# Mutations in an antibody Fv modelled against a Nocardia SUKH-4 protein

The starting antibody Fv covered a patch of exposed loops and neighbouring strands on its target, a SUKH-4 family immunity protein from Nocardia. The surface mixed aromatic rings with acidic and basic side chains.

Target sequence: MNRVPGWVGKFDPDEIREVWDGKIEPVDGGLVGPGVSADTRRFLTEVGLPTVEVYGISFVRDERLSRRLRHDDREYLVVAEEYDPKFVFAIDVRSDSVFKVYRPSSKYTQFCNSDIAAFTFFFGLLNRDVLGSDGEIIGDAIPTVRTALRERDPAALDTDTQWDALLDDLDTQYRY

Starting design: VH: EVKLHQSGAELVNPGASVKISCKAPGYVFTSYELEWVKQRPGHGLEWIGEIVIGPGDKNYNEKFKDKATFTADTSSNTAYMQLSSLTSDDSAVYYCAKFHVKYWGQGTTVTVSS VL: DIELTQSPSSMYASLGERVTITCKASQDVKKRINWFQQKPGKSPKTLIYHMHRLMDGVPSRFSGSGSGQDYSLIISSLEFEDMGIYYCLQFDDTGSTFGGGTKLELK

Structure prediction before any mutation:
């Protein structure tokens, strides 16, 4: 059966690689461990995760990909960490969606993107188009990123999502 | 440029309490740790503790857990530290900080009078 | 509780000299070390975060190294403006600890 991953058709692998200027590399499938969907596993092993930091976020590319974070009924694959290790970005293995998760407990969980392809692509756009080399925010790019989110991952712009809050904060900082 | 803005200097009586505020921009405040640091004149930096904005979890240095109380108002992007039962040892500059966004407040001088 | 022992507590150095300040943890802190500079009357300024990452505007003569329990801040060629007190800090899920500080003075 030639099942096409759910993220194919929304996100071209070559487009994602271009957004990251080649600074994205496949992960060794042996590192990922069981329990992730075929779509997620295929993305990680064929497209991969960024090799550079974006806005204080570093991507997990080692044996930690075999571990799972469990809160209540949810099981997560951690794929990125903010500088502060209490917060992580993780794939809910049942829904394939990416959340910002408070590692110590289920008190805080915030939706980011519908899947890992969307997460990786849009953080690539943030890195390429919004973040300047000296910490400058290139505010003229923010409306374009919002429009792309609305078109390609509209759930990411629902109220109180990570992208909703982040882009609003960056837009505010740019204006002042 | 992200700035942490603290309330002004306080001159207080022994045995009283004082409440210091720290206001941060919204993106610094959401889902982040905000920390408090003490520095007595001529001394080094002492970590008092932290509050995780959003979940509300708090971690106190054991030395300060009966001295300091943290609160926050996420809607105004303001964190607070209350110091109770003040003595001359509490006279210091108090900083709020956010380490992974790499910013410090300007400090709040607390002077406990005689 | 994690303790940080910072060495030396004070030192004198000449302009252009290579300076090394060390920070030893009581246990493995997994490179979760930040370095700060403080000048008289001013708030601390973060120089390096997560062991090796320089803050924007920090000169490239500053670098960090180390692993496990042993970490260092290095100034490759001391400048007049580098005078001040340097602190290390470790952080984890339960809290943070500052080192005792190192006062750096020019000869």
């Amino acid at each position: 059966m030639n099942r096409v991953p759910g993220w194919v058709g929304k996100f071209d692998p070559d487009e994602i690689r271009e957004v990251w200027d080649g600074k994205i590399e496949p992960v060794d499938g042996g590192l990922v461990g069981p329990g992730v969907s075929a779509d997620t596993r295929r993305f990680l092993t064929e497209v991969g995760l960024p090799t550079v930091e974006v806005y204080g976020i570093s991507f997990v590319r080692d044996e930690r990909l075999s571990r799972r974070l469990r809160h209540d009924d949810r099981e997560y694959l951690v794929v990125a960490e903010e500088y502060d290790p209490k917060f992580v970005f993780a794939i809910d293995v049942r829904s394939d969606s990416v959340f910002k998760v408070y590692r110590p407990s289920s008190k805080y969980t915030q939706f980011c993107n519908s899947d890992i392809a969307a997460f990786t692509f849009f953080f690539g756009l943030l890195n390429r188009d919004v973040l300047g080399s000296d910490g400058e925010i290139i505010g003229d790019a923010i409306p374009t990123v919002r429009t792309a989110l609305r078109e390609r991952d509209p759930a990411a712009l629902d109220t109180d999502t990570q992208w909703d809050a982040l882009l609003d904060d960056l837009d505010t900082q740019y204006r002042y | 440029e992200v700035k942490l803005h603290q309330s002004g200097a306080e001159l207080v009586n022994p045995g009283a309490s004082v409440k210091i505020s720290c206001k941060a921009p919204g993106y610094v405040f959401t889902s982040y740790e905000l920390e408090w640091v003490k520095q007595r004149p001529g001394h080094g930096l002492e970590w008092i503790g932290e509050i995780v904005i959003g979940p509300g979890d708090k971690n106190y240095n054991e030395k300060f857990k009966d001295k300091a109380t943290f609160t926050a108002d996420t809607s105004s992007n303001t964190a607070y530290m209350q110091l109770s039962s003040l003595t001359s040892d509490d006279s210091a500059v108090y900083y709020c900080a956010k380490f992974h966004v790499k910013y410090w407040g300007q400090g709040t001088t607390v002077t406990v009078s005689s | 509780d994690i303790e940080l022992t910072q060495s030396p507590s004070s030192m004198y150095a000449s302009l252009g000299e290579r300076v090394t300040i060390t920070c030893k943890a009581s246990q493995d802190v997994k490179k979760r070390i930040n370095w700060f500079q403080q000048k008289p009357g001013k708030s601390p300024k973060t120089l390096i975060y997560h062991m090796h990452r320089l803050m924007d505007g920090v000169p490239s003569r500053f670098s960090g190294s180390g692993s496990g329990q042993d970490y260092s801040l290095i100034i490759s060629s001391l400048e007049f403006e580098d005078m001040g007190i340097y602190y290390c800090l470790q952080f984890d899920d339960t809290g943070s600890t500052f080192g005792g500080g190192t006062k750096l003075e020019l000869k």

The heavy chain lay over target Asp84, Lys86, Phe87, Tyr102, Lys107 and Tyr108, while the light chain surrounded target Tyr83 and reached Glu53 and Ser58. Numbering is sequential along each chain. All structures and outcomes were computed predictions, not laboratory measurements. Each candidate was compared with the template, the best design so far, which changed only where stated.

## 1. Heavy-chain D57Y and N59F

Carrying heavy-chain D57Y and N59F, the candidate was predicted to bind more weakly than the template. In CDR-H2, Asp57 had formed a salt bridge with target Lys107 and a hydrogen bond with Tyr102, whereas heavy-chain Asn59 only grazed target Lys86. The candidate could not be placed reliably. Losing the acid may have mattered, but the mutations were not separated.

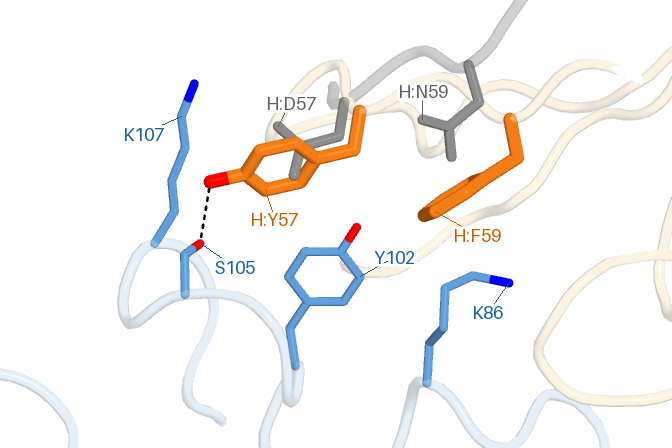
Heavy-chain D57Y and N59F near target Lys86, Tyr102 and Lys107, with old side chains gray, new ones orange and target residues blue. These views use one predicted model apiece and draw its polar contacts as dashes; the discussion ignores those that don't recur across predictions.

## 2. Light-chain R32H

Light-chain R32H left predicted binding about as tight as before. Arg32 in CDR-L1 had only brushed target Pro85, and histidine made no consistent contact, so there was apparently little to lose in this pose.

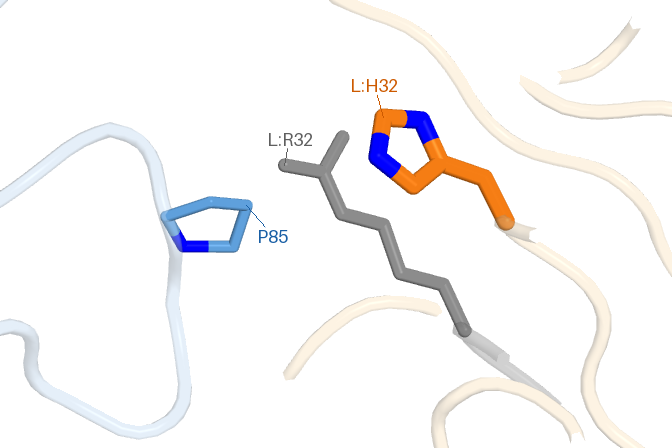
Light-chain R32H beside target Pro85.

## 3. Heavy-chain D57L and F99Y

In this candidate, heavy-chain D57L and F99Y reduced predicted binding, and the pose became uncertain. Phe99 in CDR-H3 had scarcely reached target Tyr83. Leucine could supply neither the charge nor the hydrogen bond of heavy-chain Asp57, whose removal was shared with candidate 1 and was thus the likelier cause.

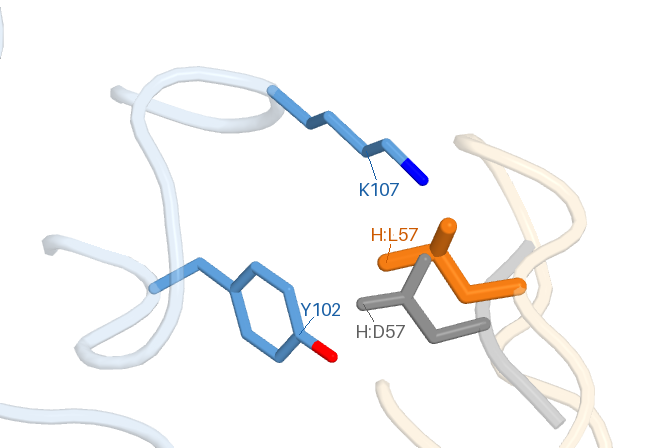
Heavy-chain D57L, overlaid on the template's pose, near target Tyr102 and Lys107.

## 4. Light-chain R53K

With light-chain R53K, the Fv was expected to be a weaker binder. Arg53 in CDR-L2 had paired with target Glu53 and hydrogen-bonded to Ser58. Lysine kept the charge but yielded no dependable pose, suggesting that arginine's reach and branched hydrogen-bonding group were needed to span both.

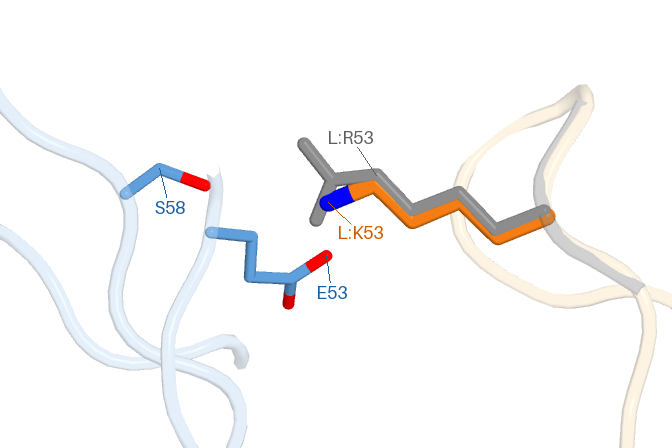
Light-chain R53K, overlaid on the template's pose, near target Glu53 and Ser58.

## 5. Heavy-chain V52L and P55G

Together, heavy-chain V52L and P55G made the Fv stick less tightly in the prediction. Both original CDR-H2 residues had rested against target Phe87 and Tyr102, with the proline also reaching Lys107 and Tyr108. No clear pose emerged. Leucine may have crowded these rings, or glycine may have sacrificed contact and loop rigidity.

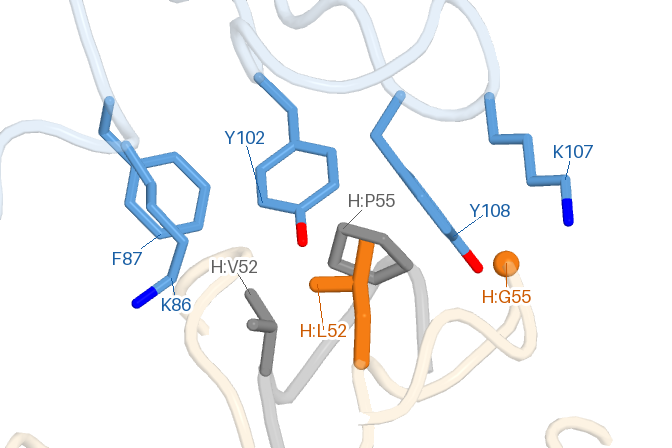
Heavy-chain V52L and P55G among target Lys86, Phe87, Tyr102, Lys107 and Tyr108.

## 6. Heavy-chain G54Q

Heavy-chain G54Q did not appreciably alter predicted binding. Glutamine lay against target Tyr108, which glycine had merely skimmed, but neighbouring heavy-chain Pro55 lost contact with target Phe87. Such small gains and losses may have cancelled.

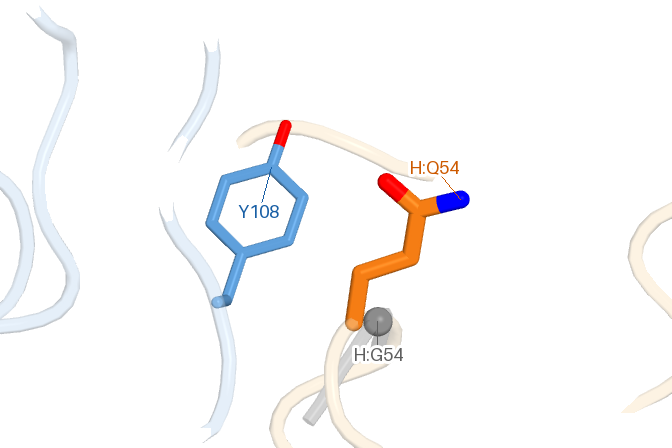
Heavy-chain G54Q beside target Tyr108.

## 7. Heavy-chain G54K and light-chain F91L

Carrying heavy-chain G54K and light-chain F91L, the candidate was predicted to be a stronger binder, and it became the template. The new lysine formed a salt bridge with target Asp160. The leucine, in CDR-L3, touched target Tyr83 and Asp84, where phenylalanine had touched Tyr83 and Pro85. The whole pose shifted, and heavy-chain Glu33 exchanged its salt bridge with target Lys86 for contact with Phe87. Neither mutation could be credited alone.

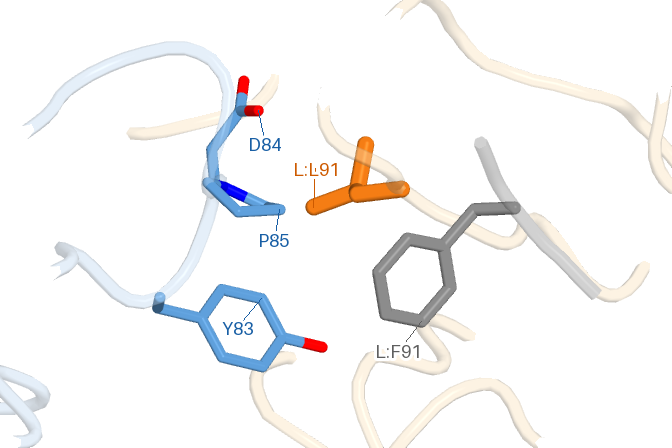
Light-chain F91L near target Tyr83, Asp84 and Pro85.

## 8. Heavy-chain T30S

Put simply, heavy-chain T30S left the modelled grip on the target about the same. Neither threonine nor serine at this CDR-H1 position made a lasting contact, so the lost methyl group probably contributed little.

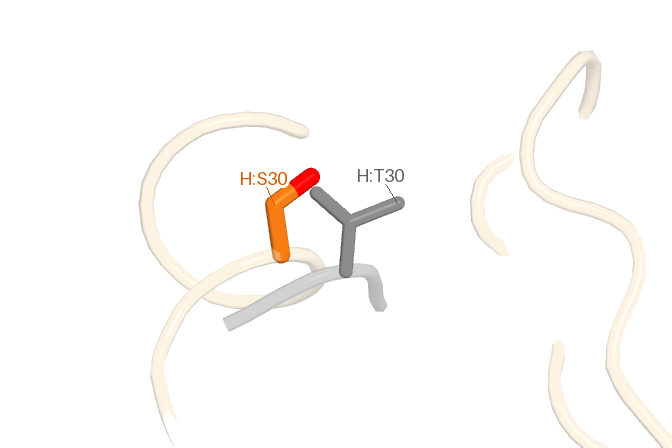
Heavy-chain T30S, with no target residue close enough to be drawn.

## 9. Light-chain D92Y

Light-chain D92Y greatly reduced predicted binding, leaving the pose unresolved. Asp92 in CDR-L3 had made only marginal contact with target Asp84, Pro85 and Lys86, too little to explain the drop. The bulky ring may have obstructed that loop.

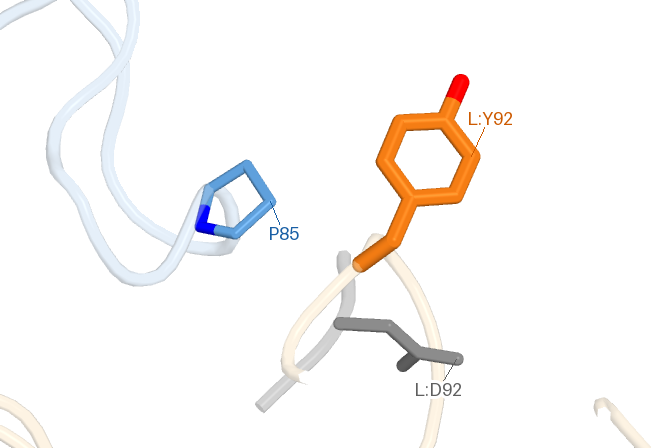
Light-chain D92Y beside target Pro85.

## 10. Light-chain R32V and M51F

With light-chain R32V and M51F, the Fv was expected to be a far weaker binder, and it had no reliable pose. Light-chain Met51 had hardly met target Tyr83. In the shifted template, however, light-chain Arg32 formed a salt bridge with target Glu81 and a hydrogen bond to the Tyr83 backbone. Valine could make neither, so a position tolerant in candidate 2 may have become important, although M51F could also have contributed.

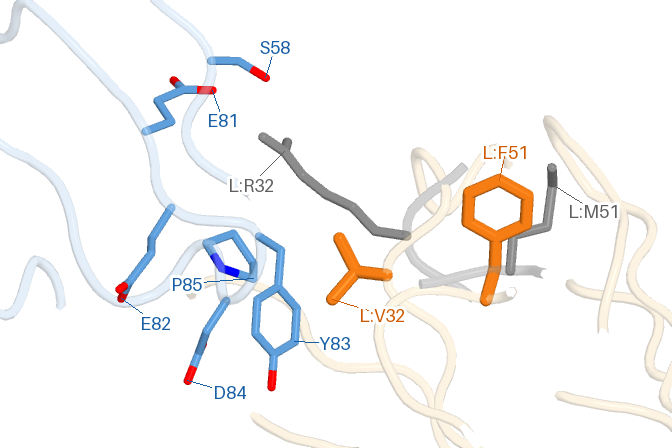
Light-chain R32V and M51F near target Ser58 and Glu81 through Pro85.

## 11. Heavy-chain Y32P

Heavy-chain Y32P made the Fv stick much more tightly in the prediction and was carried forward. Tyr32 in CDR-H1 had hydrogen-bonded to target Asp169; proline instead nestled against target Phe87 and Tyr108. Heavy-chain Thr30 gained contact with target Leu166, while heavy-chain Lys54 lost its salt bridge. The compact, rigid proline plausibly seated the loop better on the aromatic rings.

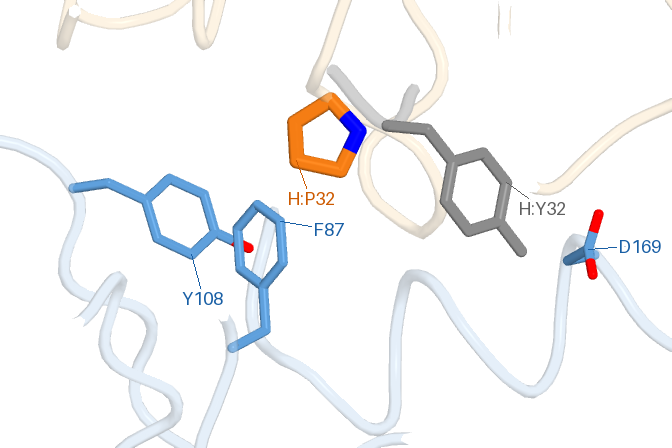
Heavy-chain Y32P near target Phe87, Tyr108 and Asp169.

## 12. Heavy-chain F29R

In this candidate, heavy-chain F29R boosted predicted binding and entered the template. Phe29 in CDR-H1 had simply leaned on target Asp160. Arginine formed salt bridges with target Asp160, Asp164 and Asp168, and its backbone hydrogen-bonded to Asp169. The heavy-chain Lys54 salt bridge also returned. A long cation evidently suited this acidic helix and adjoining loop better than a neutral ring.

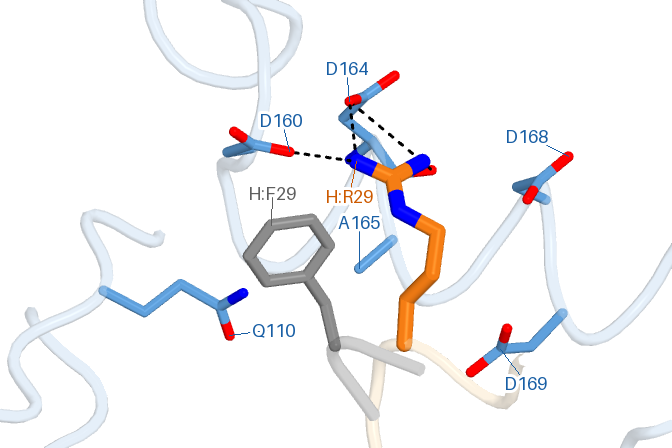
Heavy-chain F29R near target Asp160, Asp164, Asp168 and Asp169.

## 13. Light-chain L91Q

Carrying light-chain L91Q, the candidate was probably no different a binder in the model. Glutamine added a hydrogen bond to target Asp84 but gave up leucine's contact with Tyr83, and light-chain His50 lost its backbone hydrogen bond to that tyrosine. The exchange appeared roughly even.

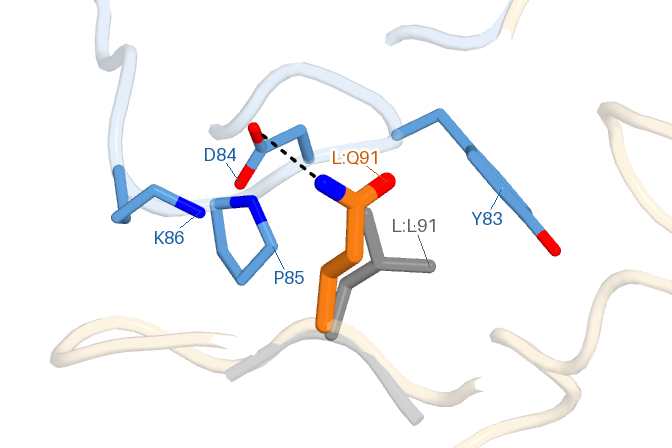
Light-chain L91Q near target Tyr83 through Lys86.

## 14. Heavy-chain N59S

With heavy-chain N59S, the Fv was expected to hold on much as before. Asparagine had contacted target Pro104, which the shorter serine only grazed. Heavy-chain Lys54 again lost its salt bridge to target Asp160, suggesting that neither contact was essential.

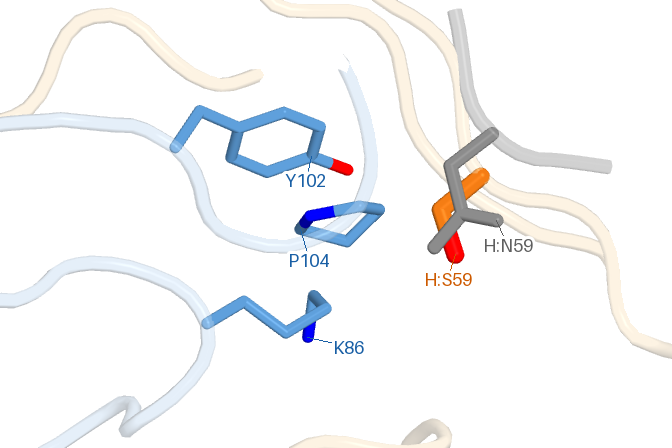
Heavy-chain N59S near target Lys86, Tyr102 and Pro104.

## 15. Heavy-chain G26S

Heavy-chain G26S had little effect on predicted binding. Neither residue at this CDR-H1 position consistently reached the target, so the added hydroxyl apparently found no partner there.

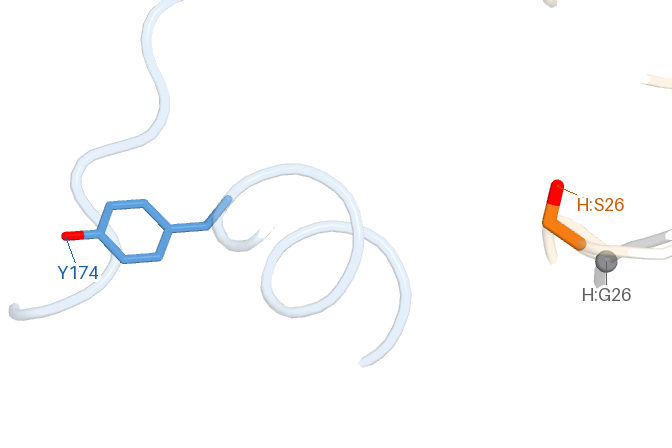
Heavy-chain G26S near target Tyr174.

## 16. Heavy-chain F99Y

With heavy-chain F99Y alone, predicted binding resembled the template's. Phenylalanine had no stable contact, whereas tyrosine hydrogen-bonded to the backbone of target Arg175 and Tyr176. Bonds to the chain's possibly mobile end may have been worth little. This tolerance pointed further to D57L in candidate 3, although the template differed.

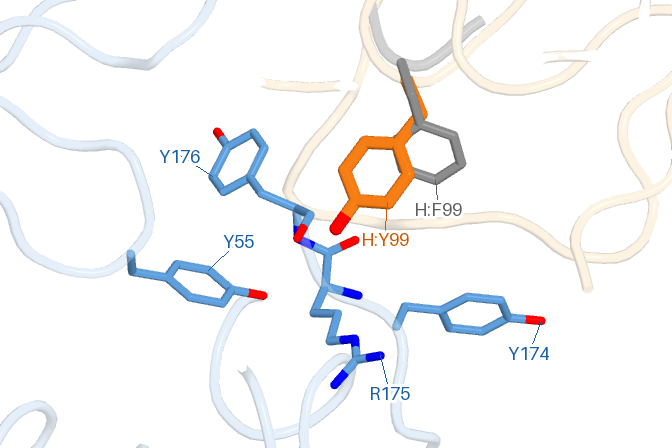
Heavy-chain F99Y near target Tyr55, Tyr174, Arg175 and Tyr176.

## The resulting design

Candidate 12 was best overall, combining heavy-chain F29R, Y32P and G54K with light-chain F91L. It was predicted to bind far better than the starting Fv, with a confidently modelled interface.

Final design: VH: EVKLHQSGAELVNPGASVKISCKAPGYVRTSPELEWVKQRPGHGLEWIGEIVIKPGDKNYNEKFKDKATFTADTSSNTAYMQLSSLTSDDSAVYYCAKFHVKYWGQGTTVTVSS VL: DIELTQSPSSMYASLGERVTITCKASQDVKKRINWFQQKPGKSPKTLIYHMHRLMDGVPSRFSGSGSGQDYSLIISSLEFEDMGIYYCLQLDDTGSTFGGGTKLELK

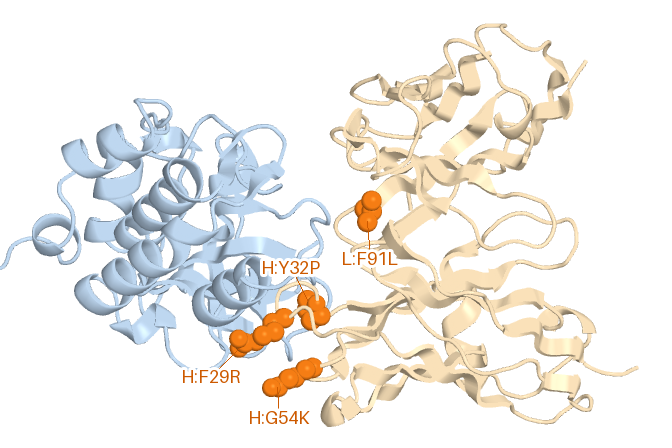
The final complex, with the target pale blue, the binder pale orange and side chains differing from the start as orange spheres.

## What the predictions favored

The predictions favored arginine at heavy-chain position 29, facing target Asp160, Asp164 and Asp168, and proline at heavy-chain 32, against target Phe87 and Tyr108. Compact, nonpolar heavy-chain Val52 and Pro55 completed the cover over the target's aromatic patch, and heavy-chain Asp57 supplied polar contacts around target Lys107. Light-chain Arg32 paired with target Glu81 and, with light-chain Asn34 and His50, held target Tyr83. Light-chain position 91 accepted leucine or glutamine.

The predictions argued against tyrosine at light-chain 92 and, in the starting pose, lysine at light-chain 53. Paired mutations also cautioned against hydrophobic replacements for heavy-chain Asp57 or light-chain Arg32, and against changing heavy-chain Val52 and Pro55 together. Small changes at the rim brought little. Overall, the modelled target preferred positive charge at its acidic patches and compact nonpolar side chains on its exposed rings.